# Designing a minibinder for a Sutterella phage tail assembly protein

A tryptophan on a helix stands out in the binding site of our target, a phage tail assembly protein from Sutterella wadsworthensis. Methionines and valines extend the greasy surface around it, and the site also offers an open strand edge and several lysines.

Target sequence: MKYELKHPIEHAGEKISELDLKEPTTKMCKQLGMPYTVDLDGMPHLNTAVCAAYISKLAGLPPSIIEILALKDFNVLCWMVMGFFGEGAE

The 68-residue starting binder: SSNETFTAAEVFRAVFERFAGGSPPWLRMLREGLEQVLEAEAEEEDEDEEEIEEMEEVLEEIEERLEQ

Co-folded model of the target and the binder:
């Protein structure tokens, strides 16, 4: 799934205008955990630190790129990651 | 395979479609996330009005689903 960055970034001397997030594997999920938590009332909550790890791994980019993403682009990418995991996701 | 590149509004629509068969707590979390992105976009001086309108449409659909 490809997302067009609202604010392109530069990495290794190249301009990046989009990120292509591949589907997470069972191995990644075992290593990273779920990108959310569920409280005692059954409410899910986003885990942005785990989302950041997924964004890096699924895009095939080093973790340092997370720090240069615009906050709005990071938020949208967290939701792309969540789209692979939601309770209604198949 | 789809090689389409998604905008923010298109991402939220795709996520909503994946959550549409799920339980209300997941839709409520998605609503809150979409509201946060809408607020951030509306505060920008060069905001994208068409994308804001598209995200607001997704938000309305989530709210309608939650009312059922």
């Amino acid at each position: 799934m490809k997302y067009e960055l609202k604010h392109p970034i530069e990495h290794a001397g190249e301009k990046i205008s989009e990120l292509d997030l591949k589907e997470p594997t069972t191995k990644m999920c075992k290593q990273l955990g779920m990108p959310y938590t569920v409280d005692l009332d059954g409410m899910p909550h986003l885990n942005t630190a785990v989302c950041a790890a997924y964004i890096s791994k699924l895009a095939g980019l080093p973790p340092s790129i997370i720090e240069i993403l615009a906050l709005k682009d990071f938020n949208v990418l967290c939701w792309m990651v969540m789209g692979f995991f939601g309770e209604g996701a198949e | 395979s789809s090689n389409e590149t998604f905008t923010a509004a298109e991402v939220f629509r795709a996520v909503f479609e994946r959550f549409a068969g799920g339980s209300p707590p997941w839709l409520r979390m998605l609503r809150e996330g979409l509201e946060q992105v809408l607020e951030a976009e509306a505060e920008e001086e060069d905001e994208d009005e068409e994308e804001i309108e598209e995200m607001e449409e997704v938000l309305e659909e989530i709210e309608e689903r939650l009312e059922q």

The binder's first two helices surround target W79 with F12, V15, M29 and L30. Its N-terminal loop runs along the target's first strand, while its glutamates pair with target K6 and K72.

Every structure and binding effect here is a computer model's educated guess, and none has been measured. Each round tests substitutions on the parent, meaning the best design so far.

Round 1. T5V with A14V ranks better. In the binder's N-terminal loop, V5 trades threonine's hydrogen bond to target E18 for nonpolar contact, and stays against target K2 and E4. On helix 1, V14 settles against target M1, which alanine only grazed. The added nonpolar surface probably helps, though either valine could be responsible. Both enter the parent.

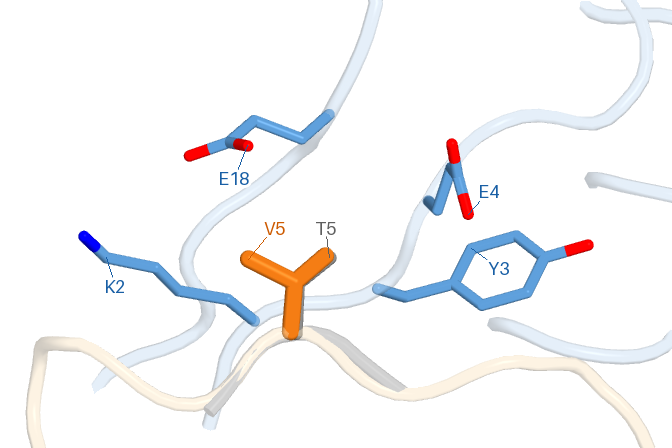
T5V beside target K2, Y3, E4 and E18, with the old side chain in gray, the new one in orange and target residues in blue. The close-ups each come from a single predicted structure, whose polar contacts are dashed; the discussion ignores those that don't recur across predictions.

Round 2. S2N with A20E leaves the ranking about level. Near the binder's N-terminus, position 2 loses its backbone hydrogen bond to target K2, which suggests that this bond matters little. Position 20, on helix 1, has no lasting contact as either residue. The parent stays.

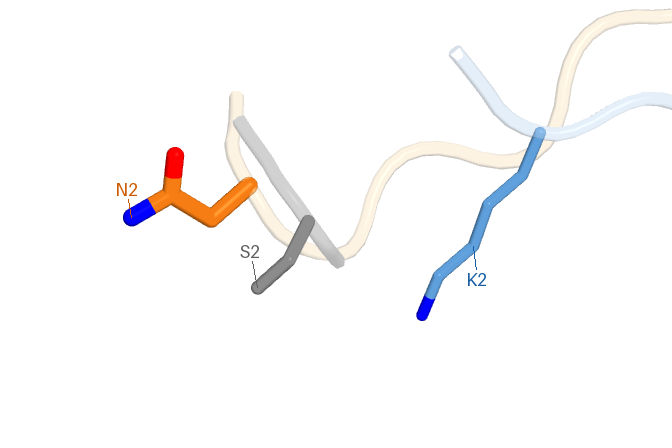
S2N next to target K2.

Round 3. M29H with L30M is disfavored by the calculation. On helix 2, H29 keeps methionine's contacts with target P44, H45 and W79 and adds a hydrogen bond to the backbone of target L46. Binder M30 meets W79 as leucine did. A polar ring may suit this greasy patch poorly, or methionine may fit less snugly than leucine. Neither is kept.

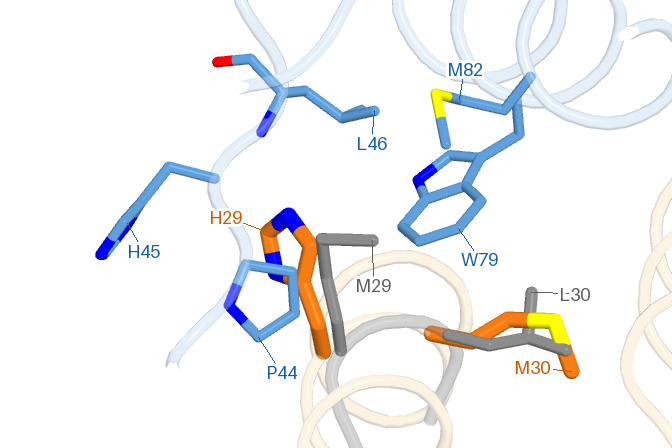
M29H and L30M with target P44, H45, L46, W79 and M82.

Round 4. V11K with E44Y is expected to give a much weaker binder. On helix 1, K11 takes valine's place among target M1, V76 and M80, also reaching Y3 and hydrogen bonding to the K2 backbone, while binder V5 loses its hold on the strand. In the loop after helix 2, Y44 retains glutamate's hydrogen bond to target H7. A charge in a nonpolar pocket seems the likelier problem, and the pair is dropped.

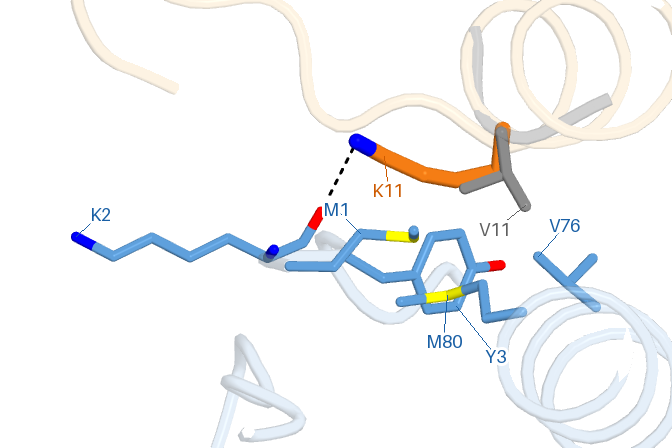
V11K among target M1, K2, Y3, V76 and M80.

Round 5. For A8W with F19L, the predicted effect is strongly negative. Both lie on helix 1. Alanine rested against target V76, whereas tryptophan also reaches Y3 and K6, and binder V37 on helix 2 loses target K72 and V76. The bulky ring may be wedging that helix away. Binder L19 also gives up phenylalanine's close fit against target W79, M82 and G86. The parent is retained.

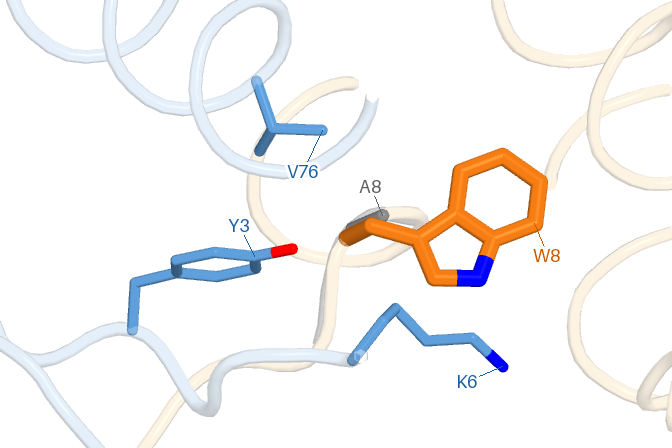
A8W with target Y3, K6 and V76.

Round 6. W26R with D48Q ranks worse and is set aside. On helix 2, tryptophan lay against target Y36, P44 and M82. Arginine instead forms hydrogen bonds to Y36 and the backbone of target F85, probably a poor trade for a sheltered aromatic ring. The binder's loop residue Q48 makes closer contact with target K6 than aspartate did, but its own effect is unknown.

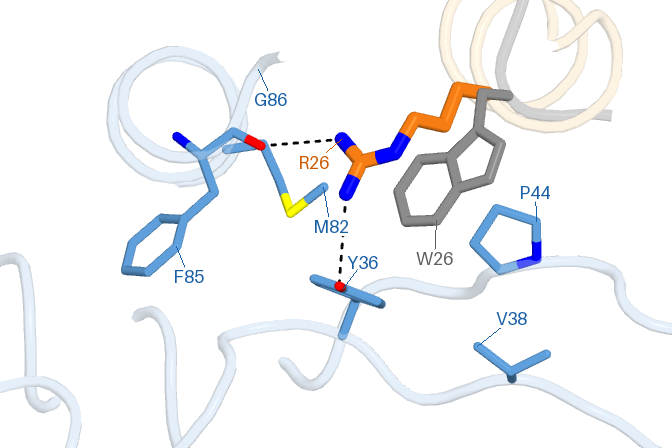
W26R with target Y36, P44, M82 and F85.

Round 7. A8P with L30Y is heavily disfavored by the calculation. Like tryptophan before it, P8 adds contacts with target Y3 and K6 while binder V37 loses K72 and V76, suggesting that position 8 has little room beyond alanine. Binder Y30 still touches target W79, but V15 no longer does, so the larger ring may share the blame. Both are discarded.

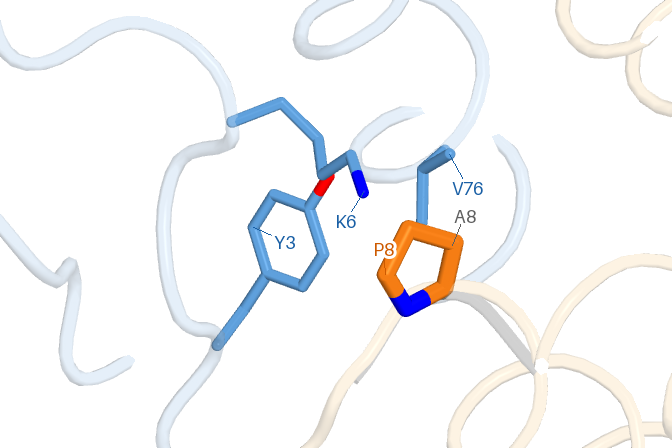
A8P with target Y3, K6 and V76.

Round 8. V15I with R18H has a negative predicted effect. On helix 1, I15 preserves valine's contacts with target W79 and G83. Binder R18 leaned on G83 and hydrogen bonded to its backbone, whereas the shorter histidine only brushes target G88. Losing arginine's reach is a plausible cause, though crowding by isoleucine remains possible. The parent stands.

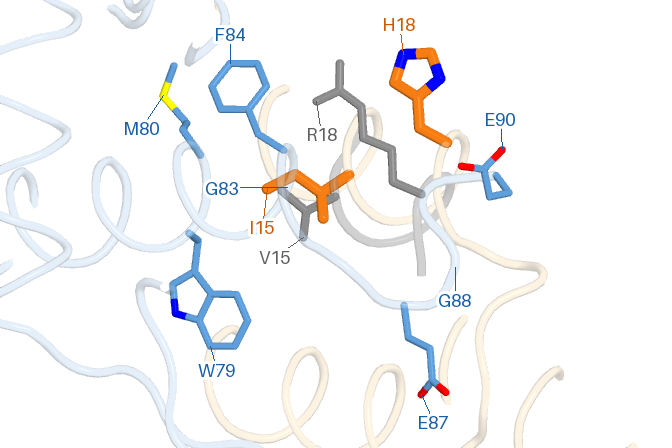
R18H and V15I near target W79, M80, G83 and G88.

Round 9. F12L with E41G ranks far worse. On helix 1, L12 still meets target W79, but without an aromatic face. On helix 2, glycine removes the salt bridges to target K6 and K72 and may loosen the helix. Binder E47 picks up both lysines, evidently without rescuing the design. Either substitution could be costly, and neither carries forward.

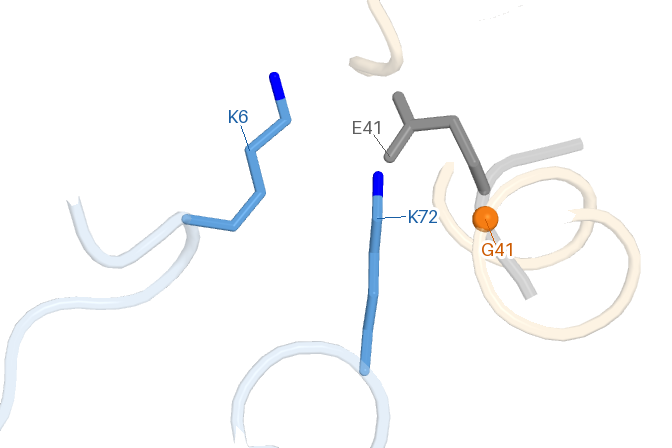
E41G with target K6 and K72.

Round 10. F6H with F19A makes little predicted difference, so the parent remains. In the N-terminal loop, H6 still touches target M1 and pairs its backbone with K2 and E4. Binder A19 loses phenylalanine's contacts with target W79, M82 and G86 altogether. That ring thus looks dispensable, which points toward A8W as the main trouble in round 5.

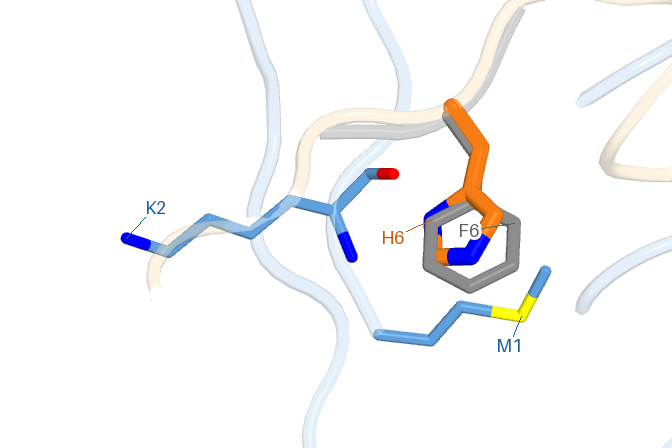
F6H beside target M1 and K2.

Round 11. S2P with E47P is favored by the calculation. Both sit in binder loops, and neither proline has a persistent target contact. Serine's backbone bond to target K2 disappears, while binder E44 gains contact with target K6 and a salt bridge to K72. Direct contacts don't explain the gain, though proline may stiffen a loop in a useful shape. Both join the parent.

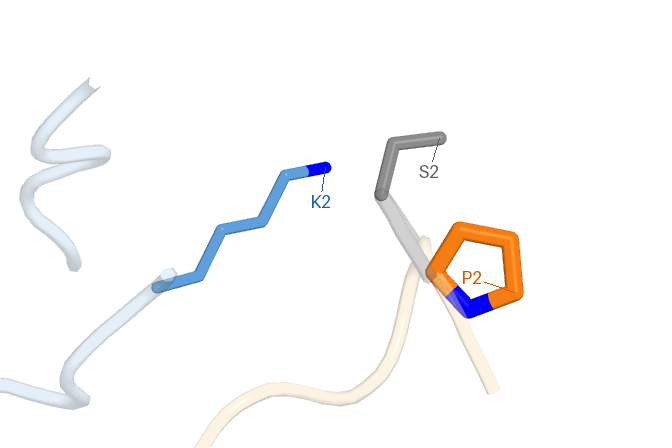
S2P near target K2.

Round 12. W26F with E44D ranks about the same as the new parent and is not adopted. Binder F26 holds target Y36 and P44 but releases M82 and E87. The shorter D44 keeps target K6 and H7 and loses the K72 salt bridge. Set beside round 6, this suggests that a smaller aromatic ring is enough at position 26.

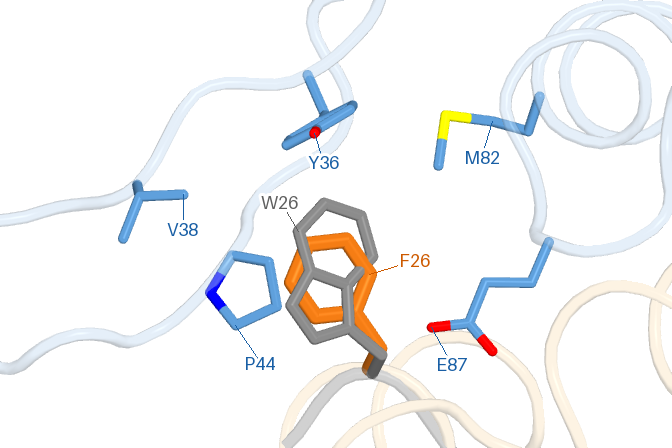
W26F with target Y36, P44, M82 and E87.

Round 13. For V15T with M29A, the predicted effect is roughly neutral. Binder T15 only skims target W79 and G83, where valine sat firmly. Binder A29 leaves target H45 and W79, keeps P44 and gains M43. These contacts with W79 appear negotiable, so any harm from H29 in round 3 probably reflects histidine itself more than the missing methionine. The parent is unchanged.

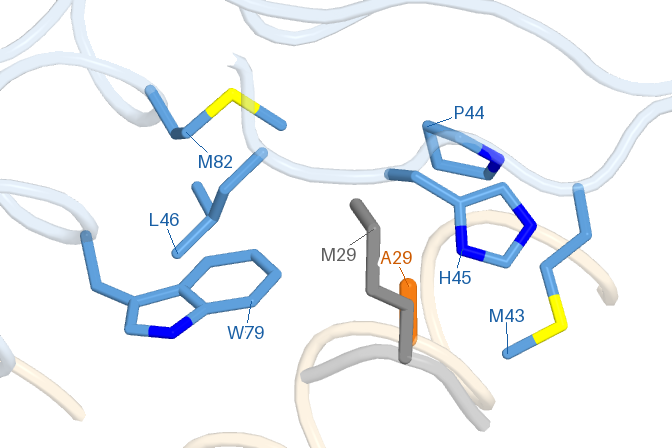
M29A with target M43, P44, H45 and W79.

Round 14. E39Q with E44D is neither favored nor disfavored. Position 39, on helix 2, stays clear of the target in both forms. Binder D44 keeps the hydrogen bond to target H7 and shifts its salt bridge from K72 to K6, plausibly an even exchange. Neither is taken up.

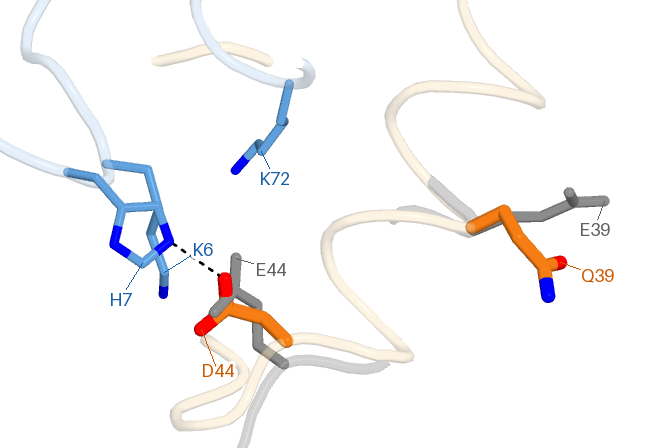
E44D and E39Q, shown with target K6, H7 and K72.

Round 15. F6L with R28M is expected to bind about as well as the parent, which stays. Binder L6 retains the contact with target M1 and the backbone bonds to K2 and E4, again suggesting that the main chain matters most here. On helix 2, position 28 scarcely reaches target M43 before or after.

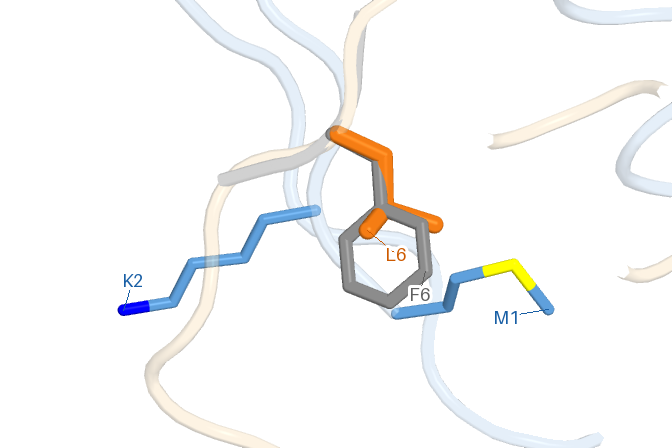
F6L beside target M1 and K2.

Round 16. W26F with L38I ranks about even with the parent and does not replace it. Binder F26 again keeps target Y36 and P44 while losing M82 and E87. Position 38, on helix 2, makes no stable target contact either way. The Y36 and P44 patch seems to be the useful part of the ring's footprint.

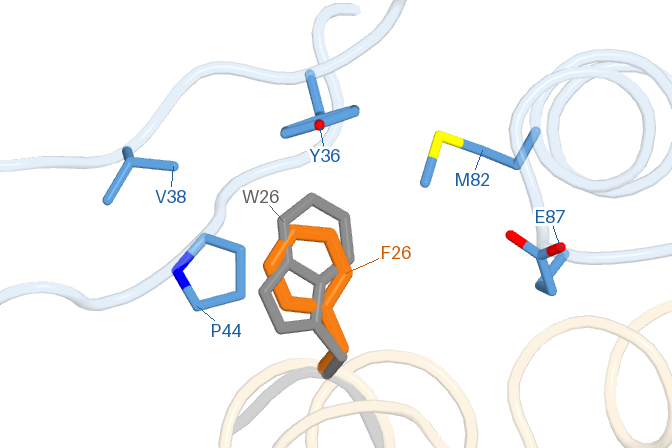
W26F with target Y36, V38, P44, M82 and E87.

The best design overall comes from round 11 and carries S2P, T5V, A14V and E47P. It ranks better than the start, and its interface is predicted with confidence.

Final sequence: SPNEVFTAAEVFRVVFERFAGGSPPWLRMLREGLEQVLEAEAEEEDPDEEEIEEMEEVLEEIEERLEQ

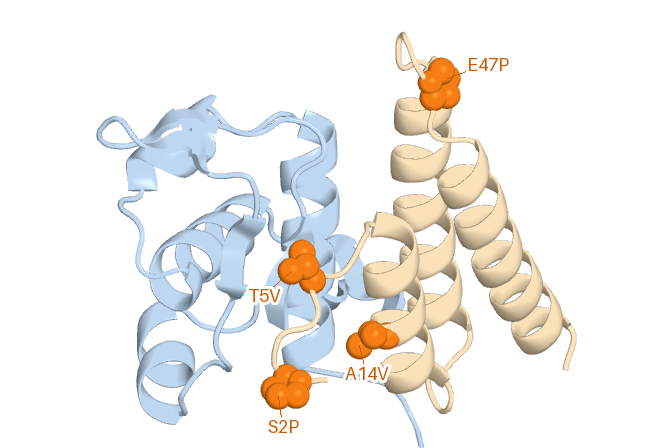
The final complex, with the target in pale blue, the binder in pale orange and side chains that differ from the start as orange spheres.

What does this target want from a binder? Because the substitutions came in pairs, preferences at single positions are inferences. The predictions favor a closely fitted nonpolar core, with a small A8 against target V76, V11 among target M1, V76 and M80, and F12 and L30 on target W79. Around that core, they favor an aromatic ring at binder position 26 for target Y36 and P44, a long hydrogen bond donor at 18 for the backbone of target G83, and acidic residues at 41 and 44 near target K6 and K72. Valines at binder positions 5 and 14 are favored together, as are loop prolines at 2 and 47.

Binder position 6 accepts varied side chains while its backbone pairs with the target strand, and positions 15, 19 and 29 tolerate smaller ones. The predictions argue against bulk or proline at 8, positive charge at 11 or 26, and trimming F12 and E41 together. In these models, a new hydrogen bond is no sign of a better design when it brings a polar group into a greasy patch.